Student: The target is a KTSC domain-containing protein from an Acidobacteriota bacterium, with this sequence: MRLGTVTGSSLIKKVGFLGSQASQGTLRIEFYDTTLDFQKVPYQILRGLVTAKDKSAYYFKHIYGKFDYKEI

The starting design is a nanobody: QVQLVESGGGLVQTGGSLRLSCAASGRTSSIAAVGWFRQAPGKEREFVSSIYWDSGRTFYANSVKGRFTISRDNAKNTVYLQMNSLKAEDTAVYYCAARRNLDGMRSHPRFYDYWGQGTQVTVSS

Co-folded model of the target and the binder:
Amino acid sequence: MRLGTVTGSSLIKKVGFLGSQASQGTLRIEFYDTTLDFQKVPYQILRGLVTAKDKSAYYFKHIYGKFDYKEI
Amino acid sequence: QVQLVESGGGLVQTGGSLRLSCAASGRTSSIAAVGWFRQAPGKEREFVSSIYWDSGRTFYANSVKGRFTISRDNAKNTVYLQMNSLKAEDTAVYYCAARRNLDGMRSHPRFYDYWGQGTQVTVSS
């Protein structure tokens, strides 16, 4: 999985996605001290995260506690 | 919810030791991890140590590795921070915090849902 660097967040360093834009996939989020793979994530969640002005607020509203995940 | 009460703070000379306790009560079954943070005057709250509730995995800030030990007493719903070889730089208010989920950054206070009122640790030369 390829990771892209994001800017404008003190929490999130890189994000990546493996899956179809028309369905669900694996969302990888690299925080500064932890990397997690969130399972069965709609592509729109990735798009919202990368385009959000406040990425940390987006994470807590739409991702935190919403999906199963694995620590990498 | 969860209530956290710290104890064990005080005044100690450099090189000394203190043991902090964090007693958890309420819906303690919702706790996924407990951590210690500290805040010195004029500084941001910083991560010190954490312990995962189920696995017992422990994590430490680089500034305290080898000197501080976090542990948990399963029977008492209590987490301890043993602080050895104390330095002036360790002077701060120490906070116990608990989080319900492990998704997210391990060491950032924004991922912690419940907070104690803090206990003062003062290290004098």
């Amino acid at each position: 999985m390829r990771l892209g660097t994001v800017t404008g967040s003190s929490l999130i360093k890189k994000v990546g996605f493996l899956g179809s834009q028309a369905s669900q996939g694996t969302l990888r989020i690299e925080f500064y001290d932890t990397t997690l793979d969130f399972q069965k994530v709609p592509y729109q969640i990735l798009r919202g995260l990368v385009t959000a002005k406040d990425k940390s607020a987006y994470y807590f509203k739409h991702i935190y506690g919403k999906f199963d995940y694995k620590e990498i | 919810q969860v209530q956290l009460v710290e104890s064990g703070g005080g005044l100690v000379q450099t090189g000394g030791s203190l043991r902090l306790s964090c007693a958890a009560s309420g819906r303690t079954s919702s706790i996924a991890a407990v951590g210690w943070f500290r805040q010195a005057p004029g500084k941001e709250r910083e991560f010190v140590s954490s312990i995962y509730w189920d696995s017992g995995r422990t994590f430490y800030a680089n500034s305290v590795k080898g000197r501080f030990t976090i542990s948990r007493d399963n029977a008492k719903n209590t987490v301890y921070l043993q602080m050895n070889s104390l330095k002036a730089e360790d002077t701060a208010v120490y906070y116990c915090a608990a989080r319900r989920n492990l998704d997210g950054m391990r060491s950032h206070p924004r991922f912690y849902d419940y907070w104690g009122q803090g206990t003062q640790v003062t290290v004098s030369s």

How does it sit on the target?

Tutor: All structures and changes in binding here come from computation, not measurement. Numbering runs sequentially along each chain, without an antibody scheme.

The binder's CDR3 loop does most of the work. Its Asp103 lies against target Phe38, Tyr64 and Tyr69, while its Met105, His108 and Phe111 gather around target Leu11. Binder Arg106 and Ser107 hydrogen-bond to target Asp33, and Arg106 joins Arg57 of CDR2 in forming salt bridges with target Glu71.

Student: What does Gly104Val/Ser107Tyr do to the binder?

Tutor: The mutant ranks far worse than the start. Originally, the Gly104 backbone hydrogen-bonds to target Tyr59, and Ser107 to target Asp33. With both enlarged, no reliable binding pose emerges. Crowding is plausible, but either mutation could be responsible.

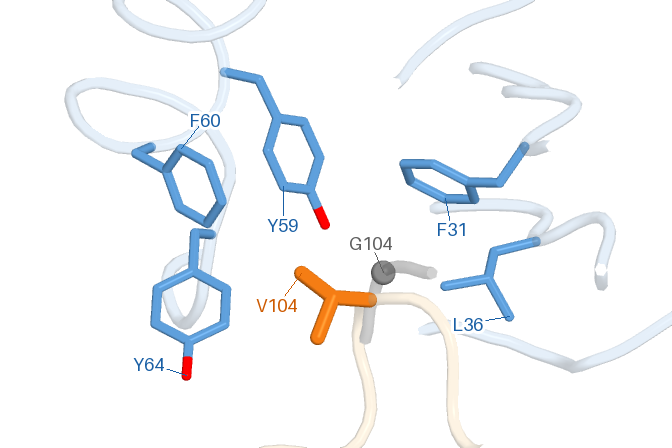
Gly104Val near target Phe31, Leu36 and Tyr59, with the old residue gray, the new one orange and the target blue. Here and below, any dashes link polar atoms that lie close in one sampled model; the discussion ignores those that don't recur across predictions.

Student: And Asn101Ser?

Tutor: It ranks about level with the start, which is retained. Both asparagine and serine rest against target Tyr64, so the smaller polar side chain seems to do the same job.

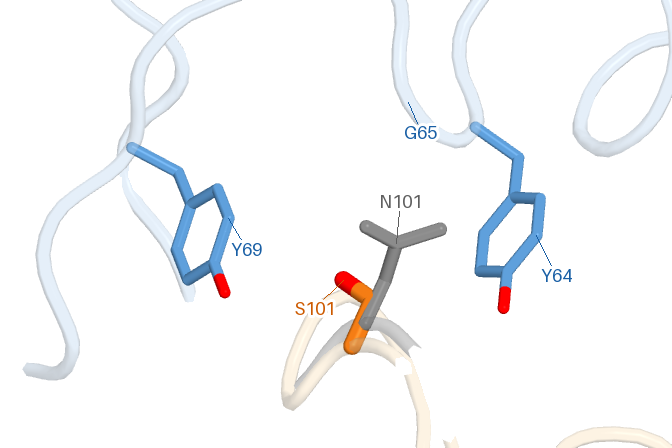
Asn101Ser beside target Tyr64, Gly65 and Tyr69.

Student: What about Ser107Asn?

Tutor: That ranks far worse. Serine bonds to target Asp33 through both backbone and hydroxyl, whereas the mutant cannot be placed with confidence. Asparagine can also donate hydrogen bonds, so size and geometry probably matter here beyond polarity.

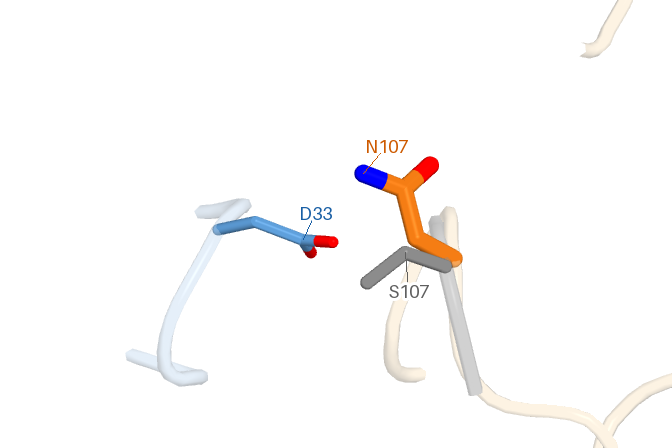
Ser107Asn overlaid on the earlier pose, beside target Asp33.

Student: How does Arg110Ser fare?

Tutor: It ranks worse. Serine still touches target Phe60, but arginine's long, flat-tipped side chain presumably covers an aromatic ring better.

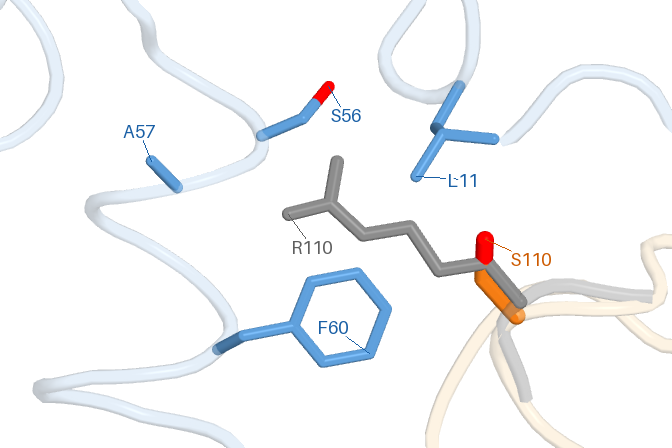
Arg110Ser near target Leu11, Ser56 and Phe60.

Student: What happens with Ser55Thr/Asp103Glu?

Tutor: This mutant ranks far better and becomes the best design so far. Like aspartate, Glu103 nestles among target Phe38, Tyr64 and Tyr69 and bonds to the target's Gly65 backbone. Its extra methylene may make that reach easier while offering the rings more surface. Elsewhere, binder Tyr52 gains a hydrogen bond to target Glu71, and binder Gly104 loses its bond to target Tyr59.

Position 55, in CDR2, makes no consistent contact before or after. That makes Glu103 the likelier cause, though the two mutations are not separated.

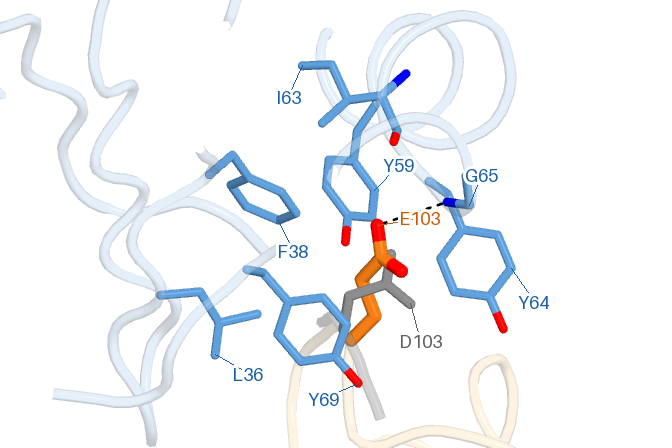
Asp103Glu among target Phe38, Tyr59, Tyr64, Gly65 and Tyr69.

Student: And adding Asp113Val to that?

Tutor: It ranks better and is carried forward with Thr55 and Glu103. Neither residue at this CDR3 position steadily touches the target. Binder Arg106 trades packing against target Thr34 for a backbone hydrogen bond, and the Tyr52 bond to target Glu71 disappears. These shifts don't clearly explain the gain; an effect on loop shape or charge is possible.

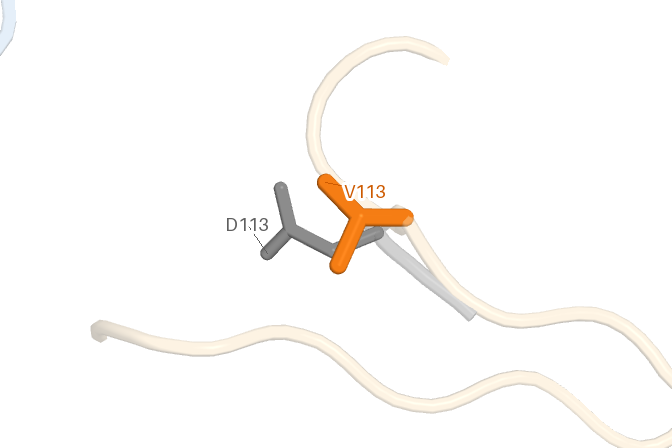
Asp113Val, with no target residue near enough to draw.

Student: What about Arg57His/Arg106Thr?

Tutor: It ranks far worse than the best design so far. Both arginines pair with target Glu71, and Arg106 also bonds to target Asp33 and Thr34. The mutant has no dependable pose. Its shorter, largely uncharged residues probably suit this acidic patch poorly, though each one's share is unknown.

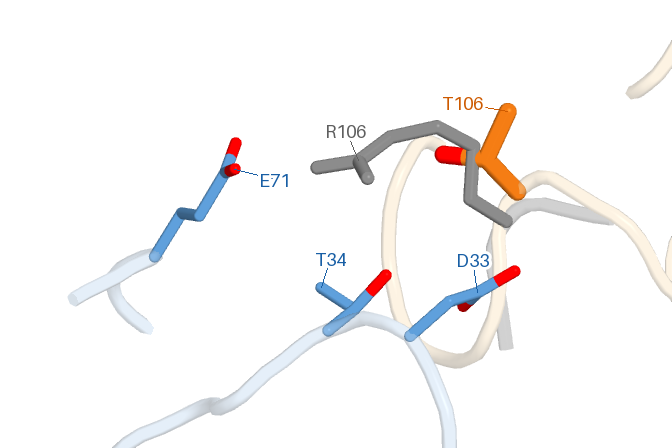
Arg106Thr overlaid on the earlier pose, near target Asp33, Thr34 and Glu71.

Student: And Phe111Pro?

Tutor: The ranking is far worse. Phenylalanine fits against target Leu11, Tyr59, Phe60 and Tyr64, and with proline no convincing complex is predicted. Proline removes the aromatic ring and restricts the backbone, and either could matter.

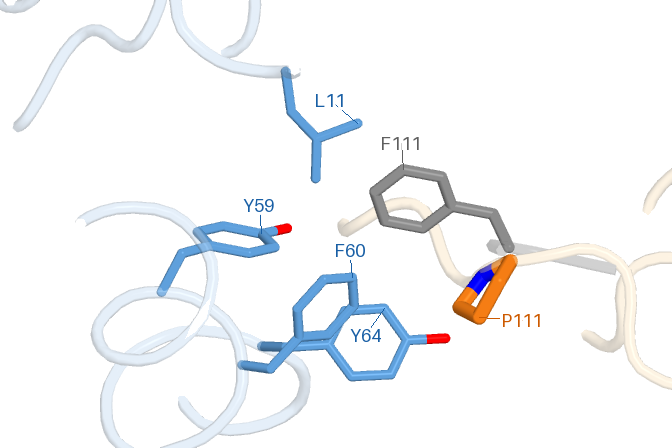
Phe111Pro overlaid on the earlier pose, among target Leu11, Tyr59, Phe60 and Tyr64.

Student: How does His108Phe compare?

Tutor: It ranks worse. Either ring contacts target Leu11, but binder Glu103 changes. In the best design so far, its side chain lies against and hydrogen-bonds to target Tyr59, and its backbone bonds to target Tyr69. The mutant exchanges these for a backbone bond to Tyr59, suggesting that the larger, nonpolar ring shifts the loop.

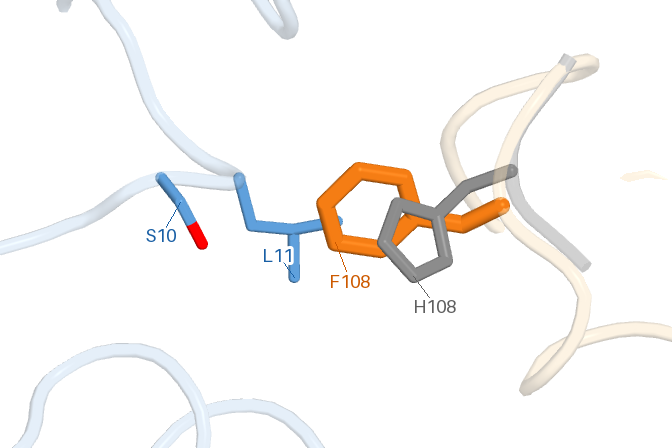
His108Phe beside target Ser10 and Leu11.

Student: What comes of Glu103Arg/Val113Asp?

Tutor: This pair ranks worse. Arg103 still lies along target Tyr64 and Tyr69, but loses target Phe38 and bonds to the target backbone at Phe67 instead of Gly65. Asp113 only grazes target Tyr64. Arginine may fit less well, but restoring Asp113 undoes an earlier gain, so the drop can't be assigned to arginine.

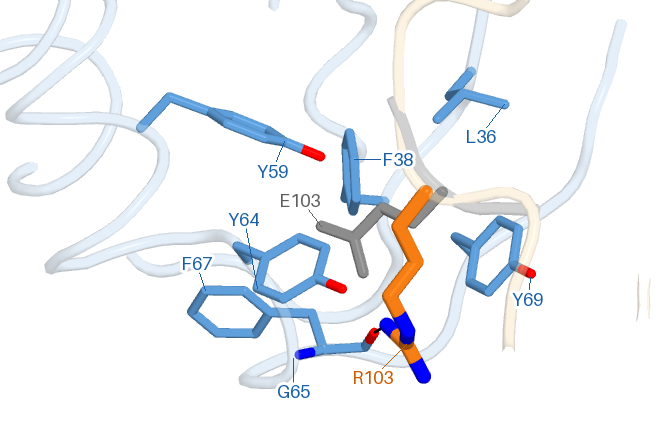
Glu103Arg among target Phe38, Tyr64, Gly65, Phe67 and Tyr69.

Student: And Gly104Val by itself?

Tutor: It ranks far worse. Glycine sits in light contact with target Phe31, Thr34, Leu36 and Tyr59, and valine leaves the binder without a credible pose. Despite the hydrophobic neighbours, there seems to be no room for a branched side chain.

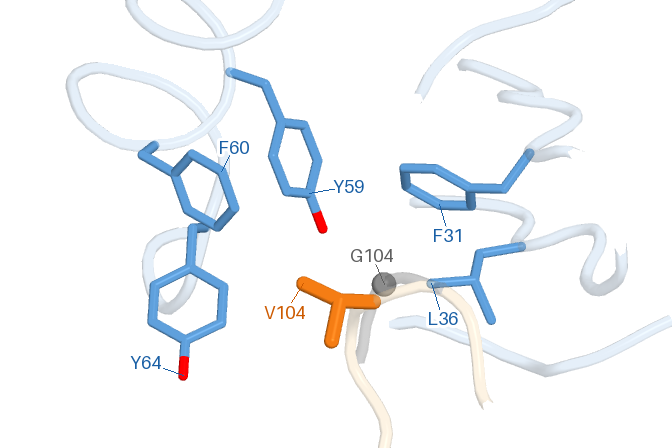
Gly104Val near target Phe31, Leu36 and Tyr59.

Student: What about Leu102Met/Phe111Met?

Tutor: That mutant ranks worse. The backbone bond from Leu102 to target Tyr69 fades to a marginal contact. Met111 keeps target Phe60 and Tyr64 but loses Leu11 and Tyr59. A flexible chain probably fills this patch less fully than a ring, although both mutations may contribute.

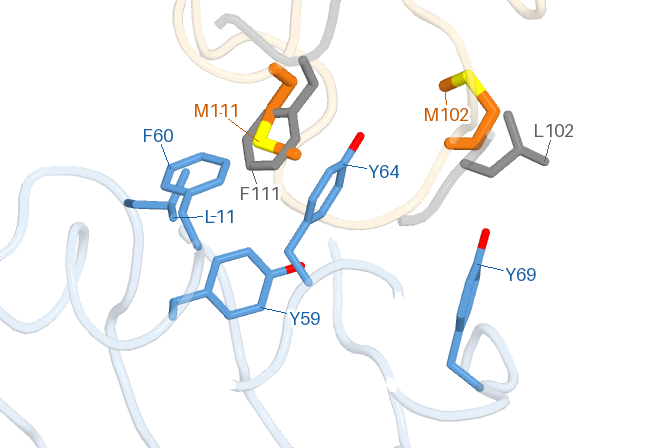
Leu102Met/Phe111Met with target Leu11, Tyr59, Phe60, Tyr64 and Tyr69.

Student: How does Glu103Tyr do?

Tutor: It ranks far worse. Tyrosine still meets target Phe38, Tyr64 and Tyr69, but its hydroxyl bonds to the target's Phe67 backbone, replacing glutamate's side-chain bonds to target Tyr59 and Gly65. Aromatic packing apparently cannot make up for glutamate's polar fit.

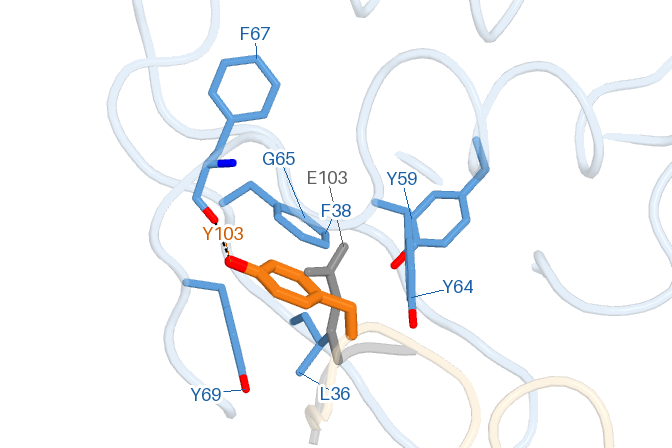
Glu103Tyr among target Phe38, Tyr59, Tyr64, Phe67 and Tyr69.

Student: And Tyr52Glu/Phe111Tyr?

Tutor: Together they rank far worse, and the pose becomes uncertain. Binder Tyr52 skims target Glu71, so glutamate there could be repelled. Tyr111 brings a hydroxyl to the hydrophobic patch around target Leu11 and Phe60, where burying it could be costly. Either might explain the result.

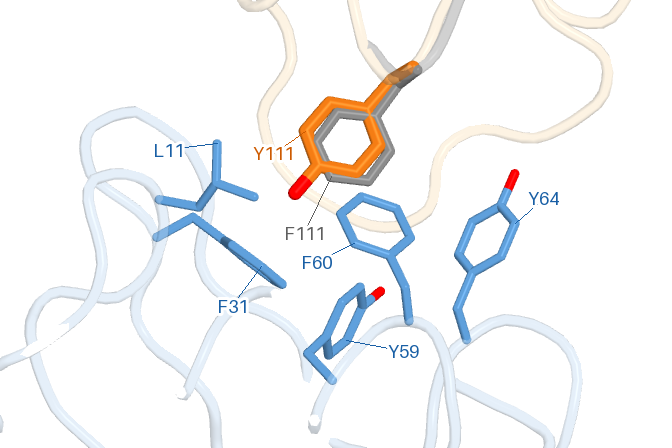
Phe111Tyr overlaid on the earlier pose, among target Leu11, Tyr59, Phe60 and Tyr64.

Student: What does Leu102Trp/Ser107Thr give?

Tutor: A far worse ranking. Thr107 preserves both of serine's bonds to target Asp33, but Trp102 loses the backbone bond to target Tyr69 and only brushes the surface. Binder Arg57 also loses its salt bridge, and Glu103 its side-chain contacts with target Tyr59. Added bulk at either position may displace the binder.

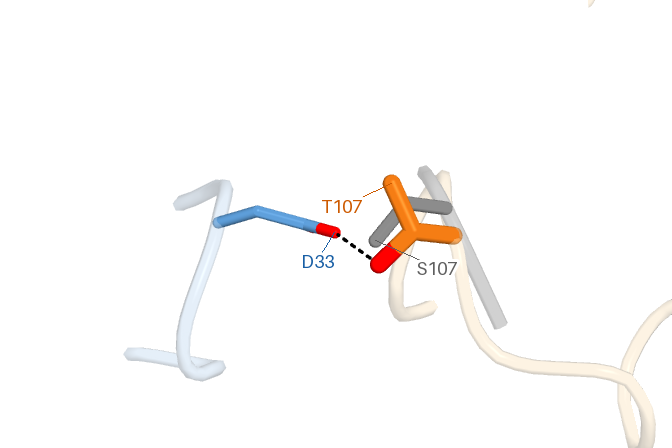
Ser107Thr beside target Asp33.

Student: What about Gly104Glu?

Tutor: It ranks far worse, with no trustworthy pose. Glutamate would put both bulk and charge where glycine approaches target Phe31, Leu36 and Tyr59, probably a poor match for a tight, mostly nonpolar spot.

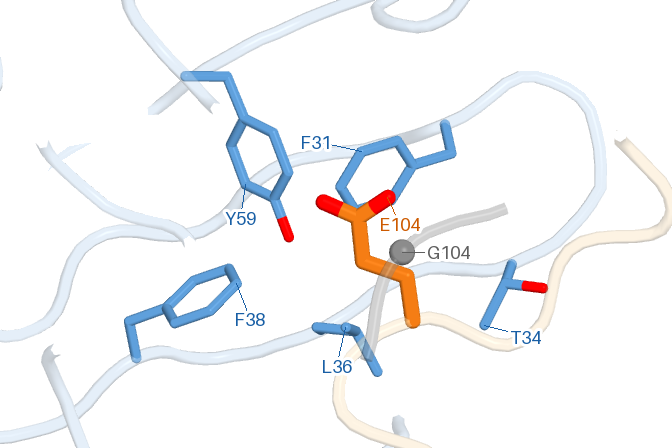
Gly104Glu overlaid on the earlier pose, near target Phe31, Thr34, Leu36 and Tyr59.

Student: And Gly104Met?

Tutor: This also ranks far worse. A pose is predicted, but methionine rests on target Tyr64 instead of glycine's neighbours, and binder Glu103 loses its side-chain bond to target Tyr59 and backbone bond to target Tyr69. Branched, charged and flexible replacements all suffer, suggesting a need for glycine's small size or backbone freedom.

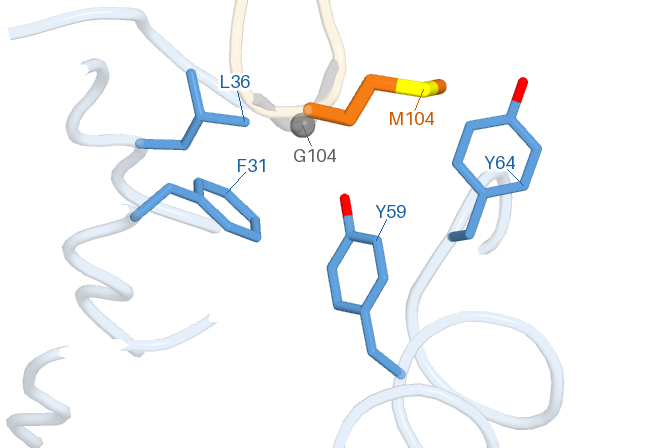
Gly104Met near target Phe31, Leu36, Tyr59 and Tyr64.

Student: How does Arg106Asn/Ser107Asn turn out?

Tutor: It ranks far worse. The original pair engages target Asp33, Thr34 and Glu71, whereas the mutant finds no well-defined placement. Ser107Asn alone is very damaging in the starting design, so this says little about Arg106 separately.

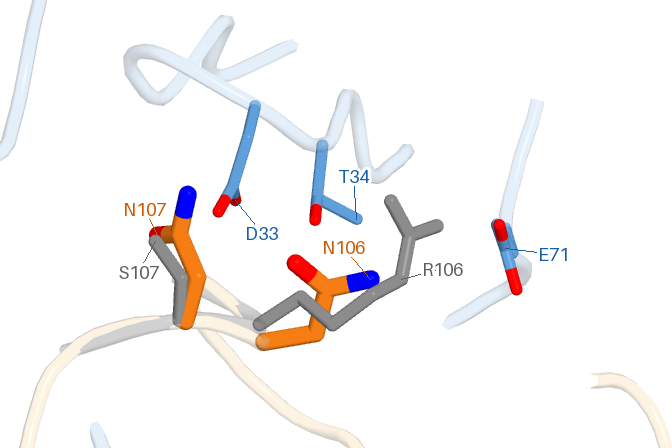
Arg106Asn/Ser107Asn overlaid on the earlier pose, near target Asp33, Thr34 and Glu71.

Student: And Tyr52Ser/Glu103Tyr?

Tutor: The mutant ranks far worse. Ser52 gives up tyrosine's faint contact with target Glu71, and Tyr103 again bonds to the target backbone at Phe67 instead of Gly65. Glu103Tyr alone causes a large drop, so the effect of Ser52 is unclear.

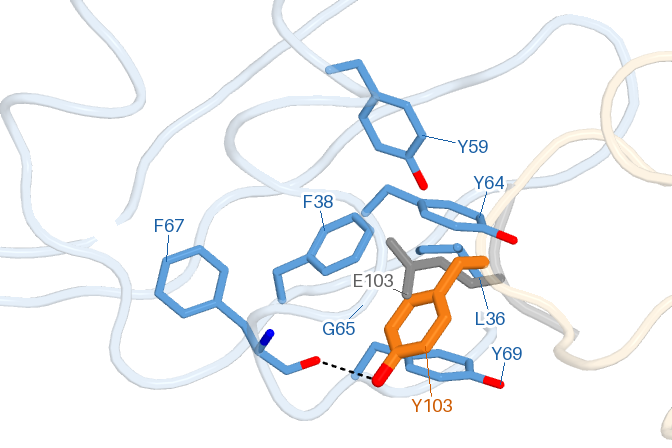
Glu103Tyr among target Phe38, Tyr64, Gly65, Phe67 and Tyr69.

Student: Which design ranks best overall?

Tutor: Ser55Thr/Asp103Glu/Asp113Val, which ranks far better than the start and has a confidently predicted interface. Its sequence is: QVQLVESGGGLVQTGGSLRLSCAASGRTSSIAAVGWFRQAPGKEREFVSSIYWDTGRTFYANSVKGRFTISRDNAKNTVYLQMNSLKAEDTAVYYCAARRNLEGMRSHPRFYVYWGQGTQVTVSS

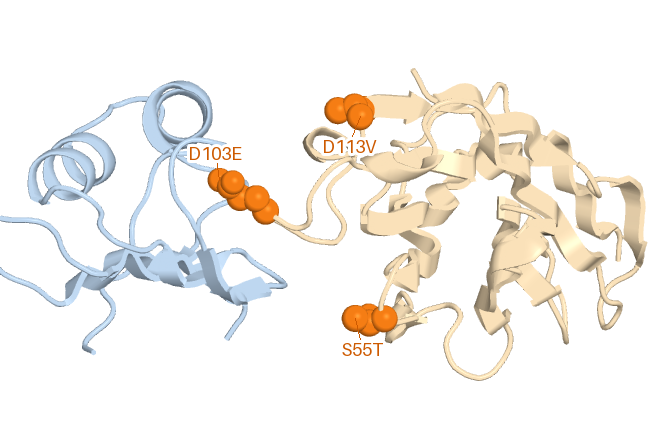
The final complex, with the target pale blue, the binder pale orange and the Ser55Thr/Asp103Glu/Asp113Val side chains as orange spheres.

Student: So what does this target want from a binder?

Tutor: The predictions favor a CDR3 that matches both an aromatic patch and an acidic one. For the first, they favor glutamate at binder position 103, bonding to target Tyr59 and Gly65, glycine at 104, and phenylalanine at 111. Binder His108 and Arg110 outrank their tested replacements, and Met105 packs broadly but is never varied.

For the acidic patch, they favor serine at binder position 107 against target Asp33, and keeping the arginines at 57 and 106 near target Glu71. Away from the interface, valine is preferred to aspartate at binder position 113.

They argue against any added side chain at 104, tyrosine at 103, asparagine at 107 and proline at 111. Although the site is rich in aromatic rings, no mutant that introduces one improves predicted binding.